# Mutational analysis of a minibinder against bacterial cytidine deaminase

The target is a bacterial cytidine deaminase: MSGSDEETRRLLDAAADARRRAVAPYSRFRVGAALEDAEGNVWTGANVESSSFGLSICAERVALFKALSEGVRSFRRIAIAAHGKGLVPPCGACRQVLQDHAPGIEVILYDPRSGEREVTTLEVLYPSPFGHGALGGEEGE

The starting binder is: GFDYMRDRLRGRSRRRLRRLVRFLERQNRRLAEEGDDEEIRRDIRQNAAMIDLLKGYLEDDDDLGAEARRRYDAMSPEERARLDEDFRYLTN

Predicted complex (target, then binder):
């Protein structure tokens, strides 16, 4: 097994582990994220729901904001773990924030329940970004 | 604990509590359609315990919550702990 495959497995496992710590008492929909920076460090996050005005924070943003707040500015890829019908891409808000701080990041969509995964890029997921803050709806489930 | 729950239930209209019951019932139907794994089954059971407690409260005409207390006391310690946590979020 190559070191690249092992690193990917560790990233997927980190996202799946983070997913289990989601704070989603309203929807029961749990997402975990594992963000790999340019030095190979992994930053995890899980979604945290709010009852007020629907101001939930997605797992991807939790992971990204943690890294950014520690001074990290360069990222290689992010793994996103969720259960769904097919793979669950990031929401529109997360696509925009990832575009703002990690343009071109590789995105690995992963379902730990089925074992299914897909490697893609932010450009594929968010091909026509509007100006800052003008996101369309989510793609996928 | 139950005293905390009863105090917060007394602060809400019965119409609002019935809406919460319906919300949880709809969520359990959705969860059942998503699949049948242990995580889903656990979520369904947790919602069902909350529904049962709320219906017990709504069955009584007063704010003492005797039927709800009875249902709460019949739960295991683990069920009560999970219910207490969910209750805080759902009624916050």

All structures and changes in binding described here are computed predictions rather than measurements.

## L31Q/D37Q/Q46H

The L31Q/D37Q/Q46H variant is expected to be a weaker binder than the starting design, which remains the incumbent. Originally, L31 rests against target R28, Q46 grazes it, and D37 forms a salt bridge with target R113. The variant has no reliable pose; losing the leucine contact or the charge pair may be responsible.

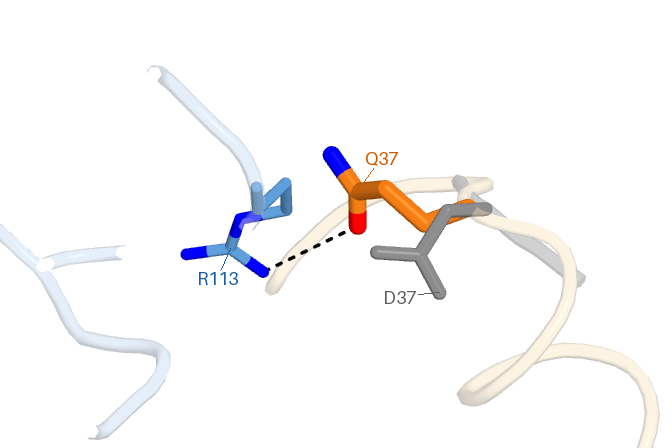
D37Q is shown beside target R113, with the old side chain gray, the new one orange and the target blue. Each close-up shows one of several predicted models, with close polar atoms joined by dashes; some don't hold up in repeat predictions, and the text doesn't count them.

## D43Q

D43Q is expected to make a far weaker binder. In the incumbent, this helix 3 aspartate lies against target R28 and pairs with target R30. The variant cannot be placed with confidence, suggesting that a neutral amide cannot replace a carboxylate beside these arginines.

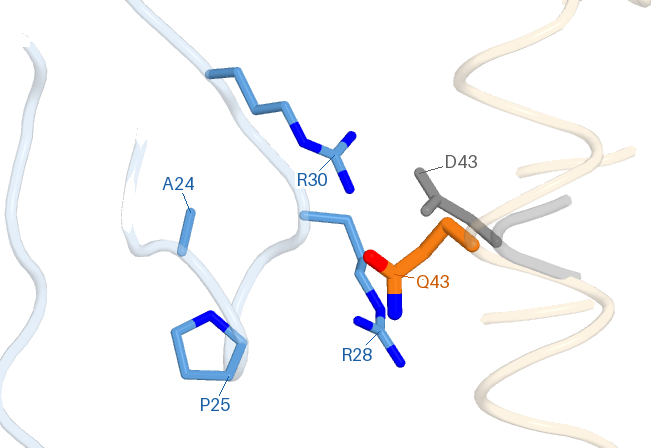
D43Q is overlaid on the earlier pose, with target A24, P25, R28 and R30.

## Q46R

With Q46R, predicted binding is essentially unchanged, and the incumbent stands. A glancing contact from helix 3 becomes a positive charge near target R28. Any repulsion appears tolerable, perhaps because the position is peripheral.

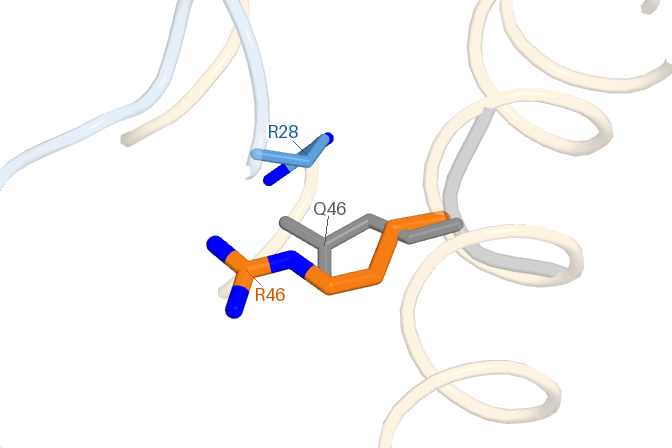
Q46R is shown with target R28.

## E33L/E59R

E33L/E59R is expected to be a stronger binder and becomes the incumbent. Neither position, in helices 2 and 3 respectively, contacts the target consistently before or after mutation. Elsewhere, binder D43 gains a salt bridge with target R28, while binder R82 approaches the like-charged target R30. No direct contact of either mutation explains the gain.

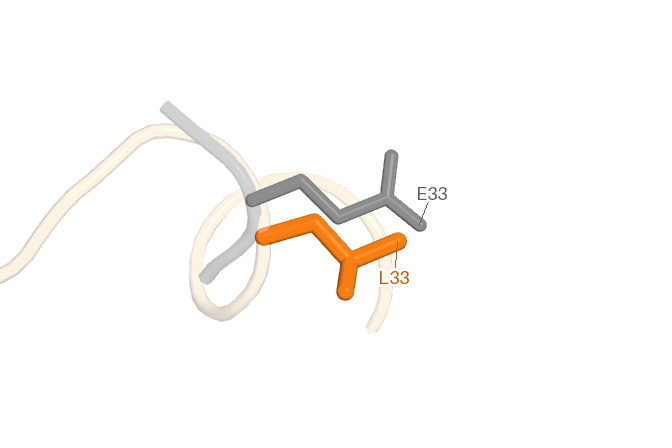
E33L is shown, with no target residue close enough to draw.

## Q27L/R59D/Y89R

A much weaker binder is expected from Q27L/R59D/Y89R, which is discarded. In the incumbent, Q27 hydrogen-bonds to target R28 and the backbone of target Y26, Y89 covers target V23 and P25, and R59 has no steady partner. No dependable pose emerges. Leucine's side chain cannot hydrogen-bond, and arginine brings charge to a nonpolar patch, so either could contribute.

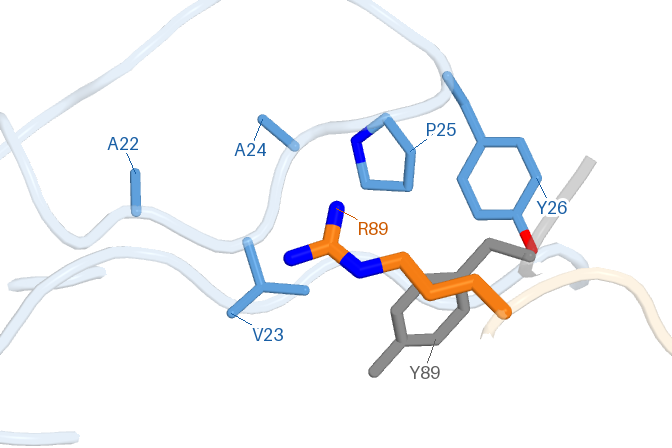
Y89R is superimposed on the earlier pose, with target residues A22 through Y26.

## L90M

L90M is expected to weaken binding, so leucine stays. On helix 5, L90 contacts target Y26, whereas methionine reaches both P25 and Y26. Binder Q27 and L31 settle against target R28, but binder Y89 loses target P25. The longer, more flexible side chain may disturb its neighbour's fit.

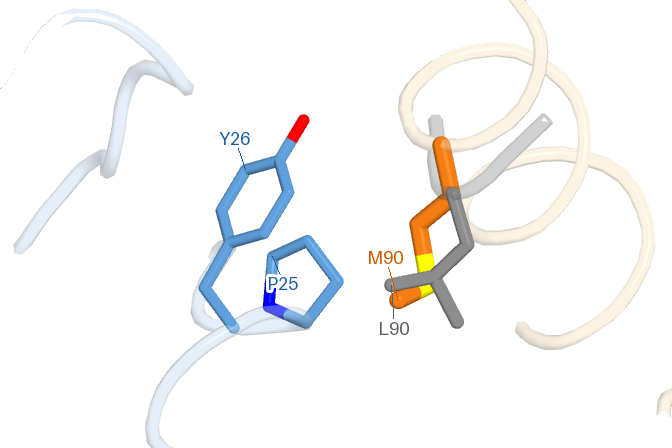
L90M is shown with target P25 and Y26.

## D86V

The D86V variant is expected to be a far weaker binder. The helix 5 aspartate touches target P25 and forms a salt bridge with target R28; with valine, the pose is uncertain. A nonpolar, β-branched residue probably suits neither the helix nor the charged surroundings.

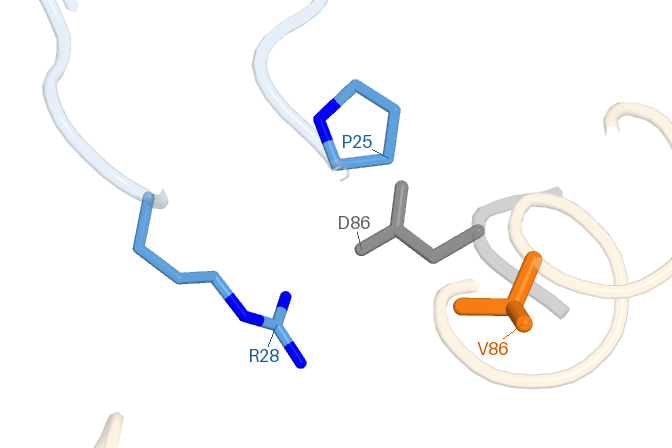
D86V is laid onto the earlier pose, beside target P25 and R28.

## R16Q/D62P

R16Q/D62P leaves expected binding about the same and is not retained. These positions, in helices 2 and 4, make no lasting target contact in either design, which may explain their tolerance.

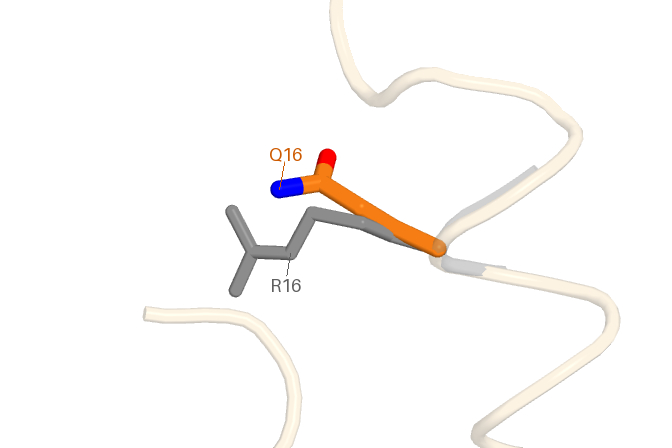
R16Q is shown, with no target residue within drawing range.

## Y89I

Y89I is expected to give a stronger binder and joins E33L/E59R in the incumbent. Tyrosine lies against target V23 and P25, while isoleucine engages P25 and Y26. Binder Q27 gains a hydrogen bond to the target P25 backbone, and both Q27 and L31 close against target R28. A compact aliphatic residue on helix 5 may let helix 2 seat better on this target loop.

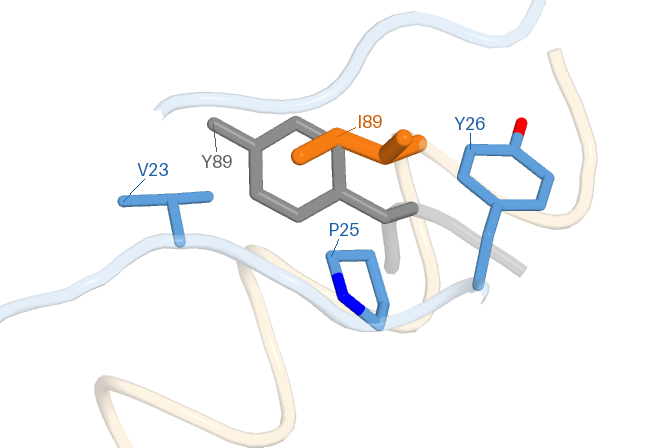
Y89I is shown with target V23, P25 and Y26.

## I89F/L90F

I89F/L90F is expected to be a weaker binder than the incumbent. Both positions still contact target P25 and Y26, and F89 also reaches target S50. However, binder D43 loses its salt bridge with target R28, and binder D86 leaves target P25. The bulkier rings may shift the surrounding interface.

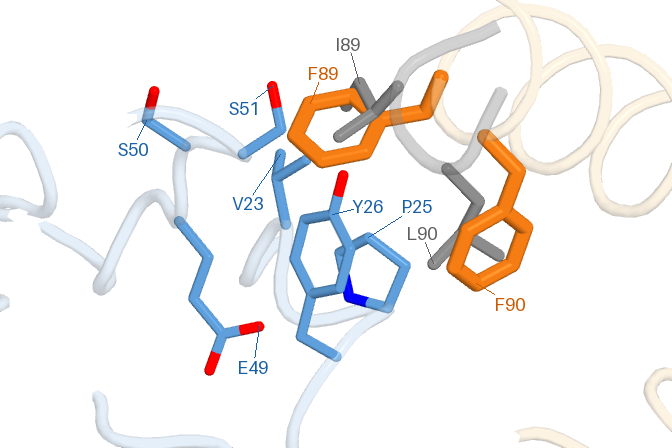
I89F/L90F is shown with target V23, P25, Y26 and E49 through S51.

## D86N

For D86N, no appreciable change in binding is predicted, and the incumbent is kept. Asparagine preserves the contact with target P25 but gives up the salt bridge with target R28, which gains a hydrogen bond to binder Q46. A small polar residue thus seems sufficient here, even without charge.

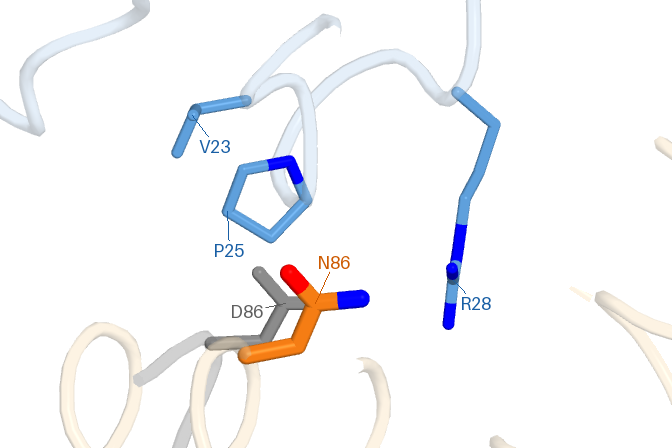
D86N is shown with target V23, P25 and R28.

## R16H/E85R/D86N

R16H/E85R/D86N is expected to be a stronger binder, and all three mutations are carried forward. On helix 5, R85 lies against target V23, which E85 only brushes. N86 again keeps target P25 and loses the salt bridge as binder Q46 bonds to target R28; position 16 still lacks a steady contact. Since D86N alone is neutral, arginine's long aliphatic stem is a plausible contributor, although E85R is not isolated.

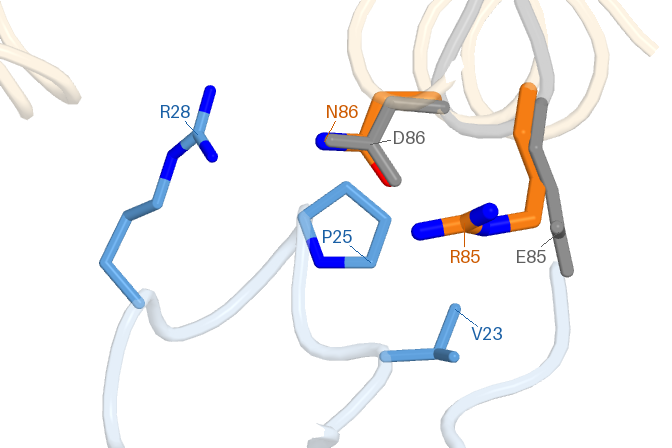
D86N and E85R are shown with target V23, P25 and R28.

## I40V/R82G/R85E

Weaker binding is expected for I40V/R82G/R85E, which is set aside. Position 40 loses a marginal contact with target R113, glycine removes the hydrogen bond from R82 to the target R20 backbone, and E85 scarcely reaches target V23. The result is consistent with a role for the helix 5 arginines, without distinguishing between them.

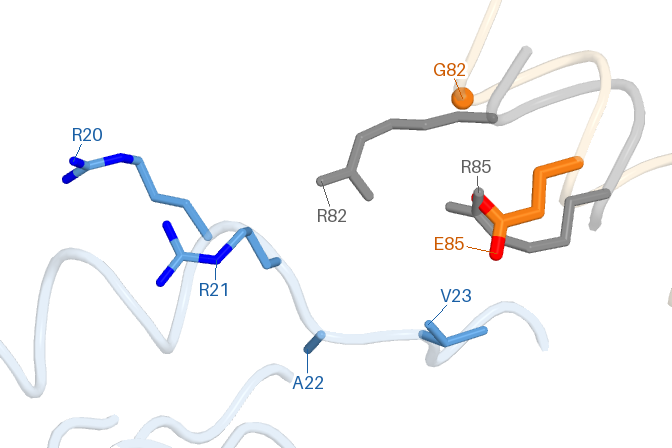
R82G and R85E are shown with target R20, R21, A22 and V23.

## R26A

The R26A variant is expected to bind about as well as the incumbent and is not adopted. Neither arginine nor alanine at this helix 2 position engages the target steadily.

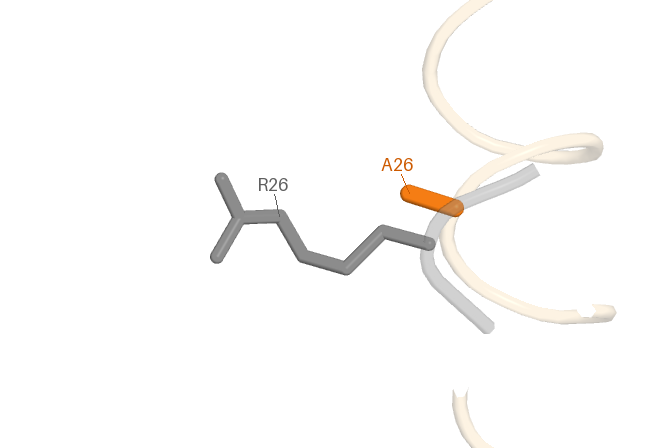
Binder mutation R26A is shown, with no target residue near enough to include.

## Q46E/R82W

Q46E/R82W is expected to be a much weaker binder. E46 turns a hydrogen bond with target R28 into a salt bridge, while W82 abandons the target R20 backbone to lean on R28. Binder D43 gains a backbone hydrogen bond with target R28, and binder I89 reaches target S50. However, binder Q27 loses its bond to the target P25 backbone and its contacts with R28. Rearrangement around R28 may cost more than it supplies, though neither mutation can be singled out.

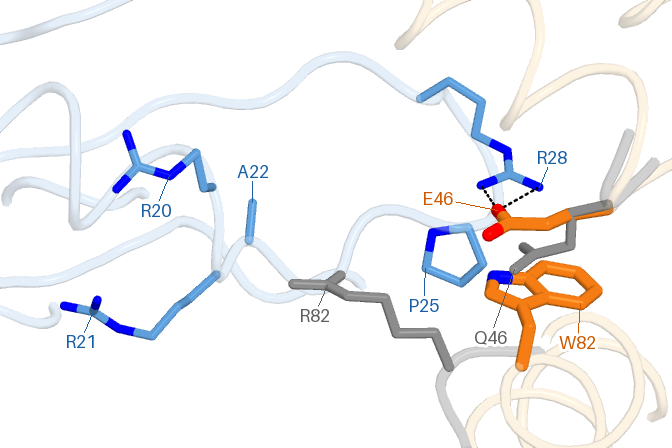
Q46E/R82W is shown with target R20, R21, A22, P25 and R28.

## M75F

M75F makes little difference to predicted binding, so methionine remains. This binder loop position has no persistent target contact with either side chain.

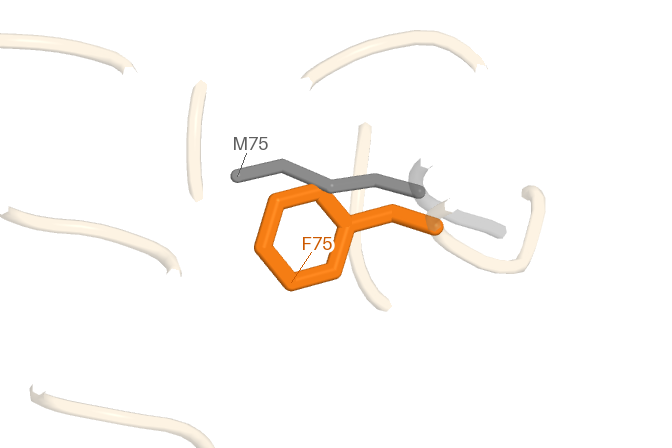
M75F is shown, with no target residue close enough to appear.

## I89F

I89F is expected to produce a far weaker binder and is rejected. Phenylalanine keeps the backbone hydrogen bond to target Y26, but its packing moves from target P25 and Y26 to V23 and P25. Binder R85 loses target V23, and binder Q27 loses its bond to the target P25 backbone. Like tyrosine, the ring appears to fit less well than isoleucine.

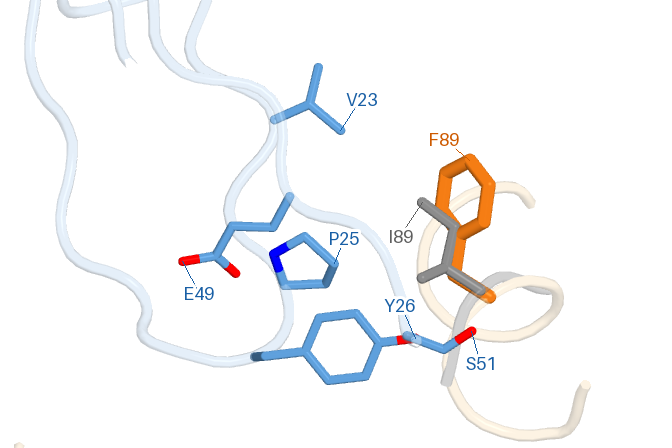
I89F is shown with target V23, P25, Y26, E49 and S51.

## R16H/E33L/E59R/E85R/D86N/Y89I and the target's preferences

The best design carries R16H/E33L/E59R/E85R/D86N/Y89I and is expected to be a far stronger binder than the starting design, with a confidently modelled interface.

Its sequence is: GFDYMRDRLRGRSRRHLRRLVRFLERQNRRLALEGDDEEIRRDIRQNAAMIDLLKGYLRDDDDLGAEARRRYDAMSPEERARLDRNFRILTN

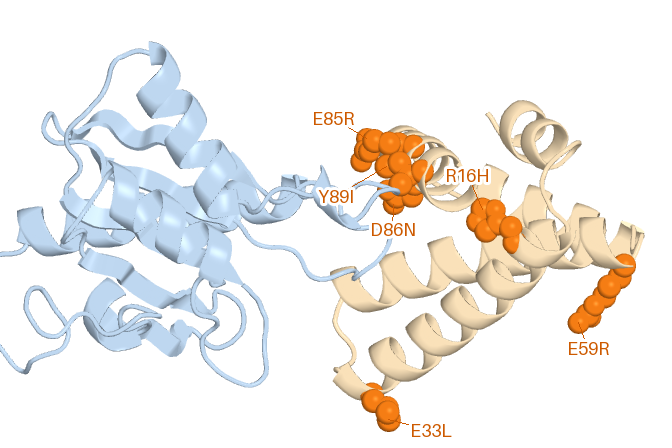
The final complex is shown with the target pale blue, the binder pale orange and the mutated side chains as orange spheres.

The predictions favor a binder that meets the target's V23 to R30 loop with both nonpolar and polar surfaces. Target P25 and Y26 are best served by branched aliphatic side chains at binder I89 and L90, with F23 also against Y26. Beside them, the favored design has a small polar residue at 86, R85 against target V23, and R82 bonded to the target R20 backbone.

The target's arginines favor well-placed acids and amides. Binder D43 pairs with target R28 and R30, E39 with target R19 and R30, and D37 with target R113; of these acids, only D43 is tested alone. Binder Q27, Q46 and N47 hydrogen-bond to target R28 while L31 rests against it, and Q27 also holds the loop's backbone.

The predictions argue against neutralizing D43 or placing valine at 86, aromatic rings at 89 or methionine at 90. They also disfavor new contacts that come at the expense of those made by binder Q27 and D43.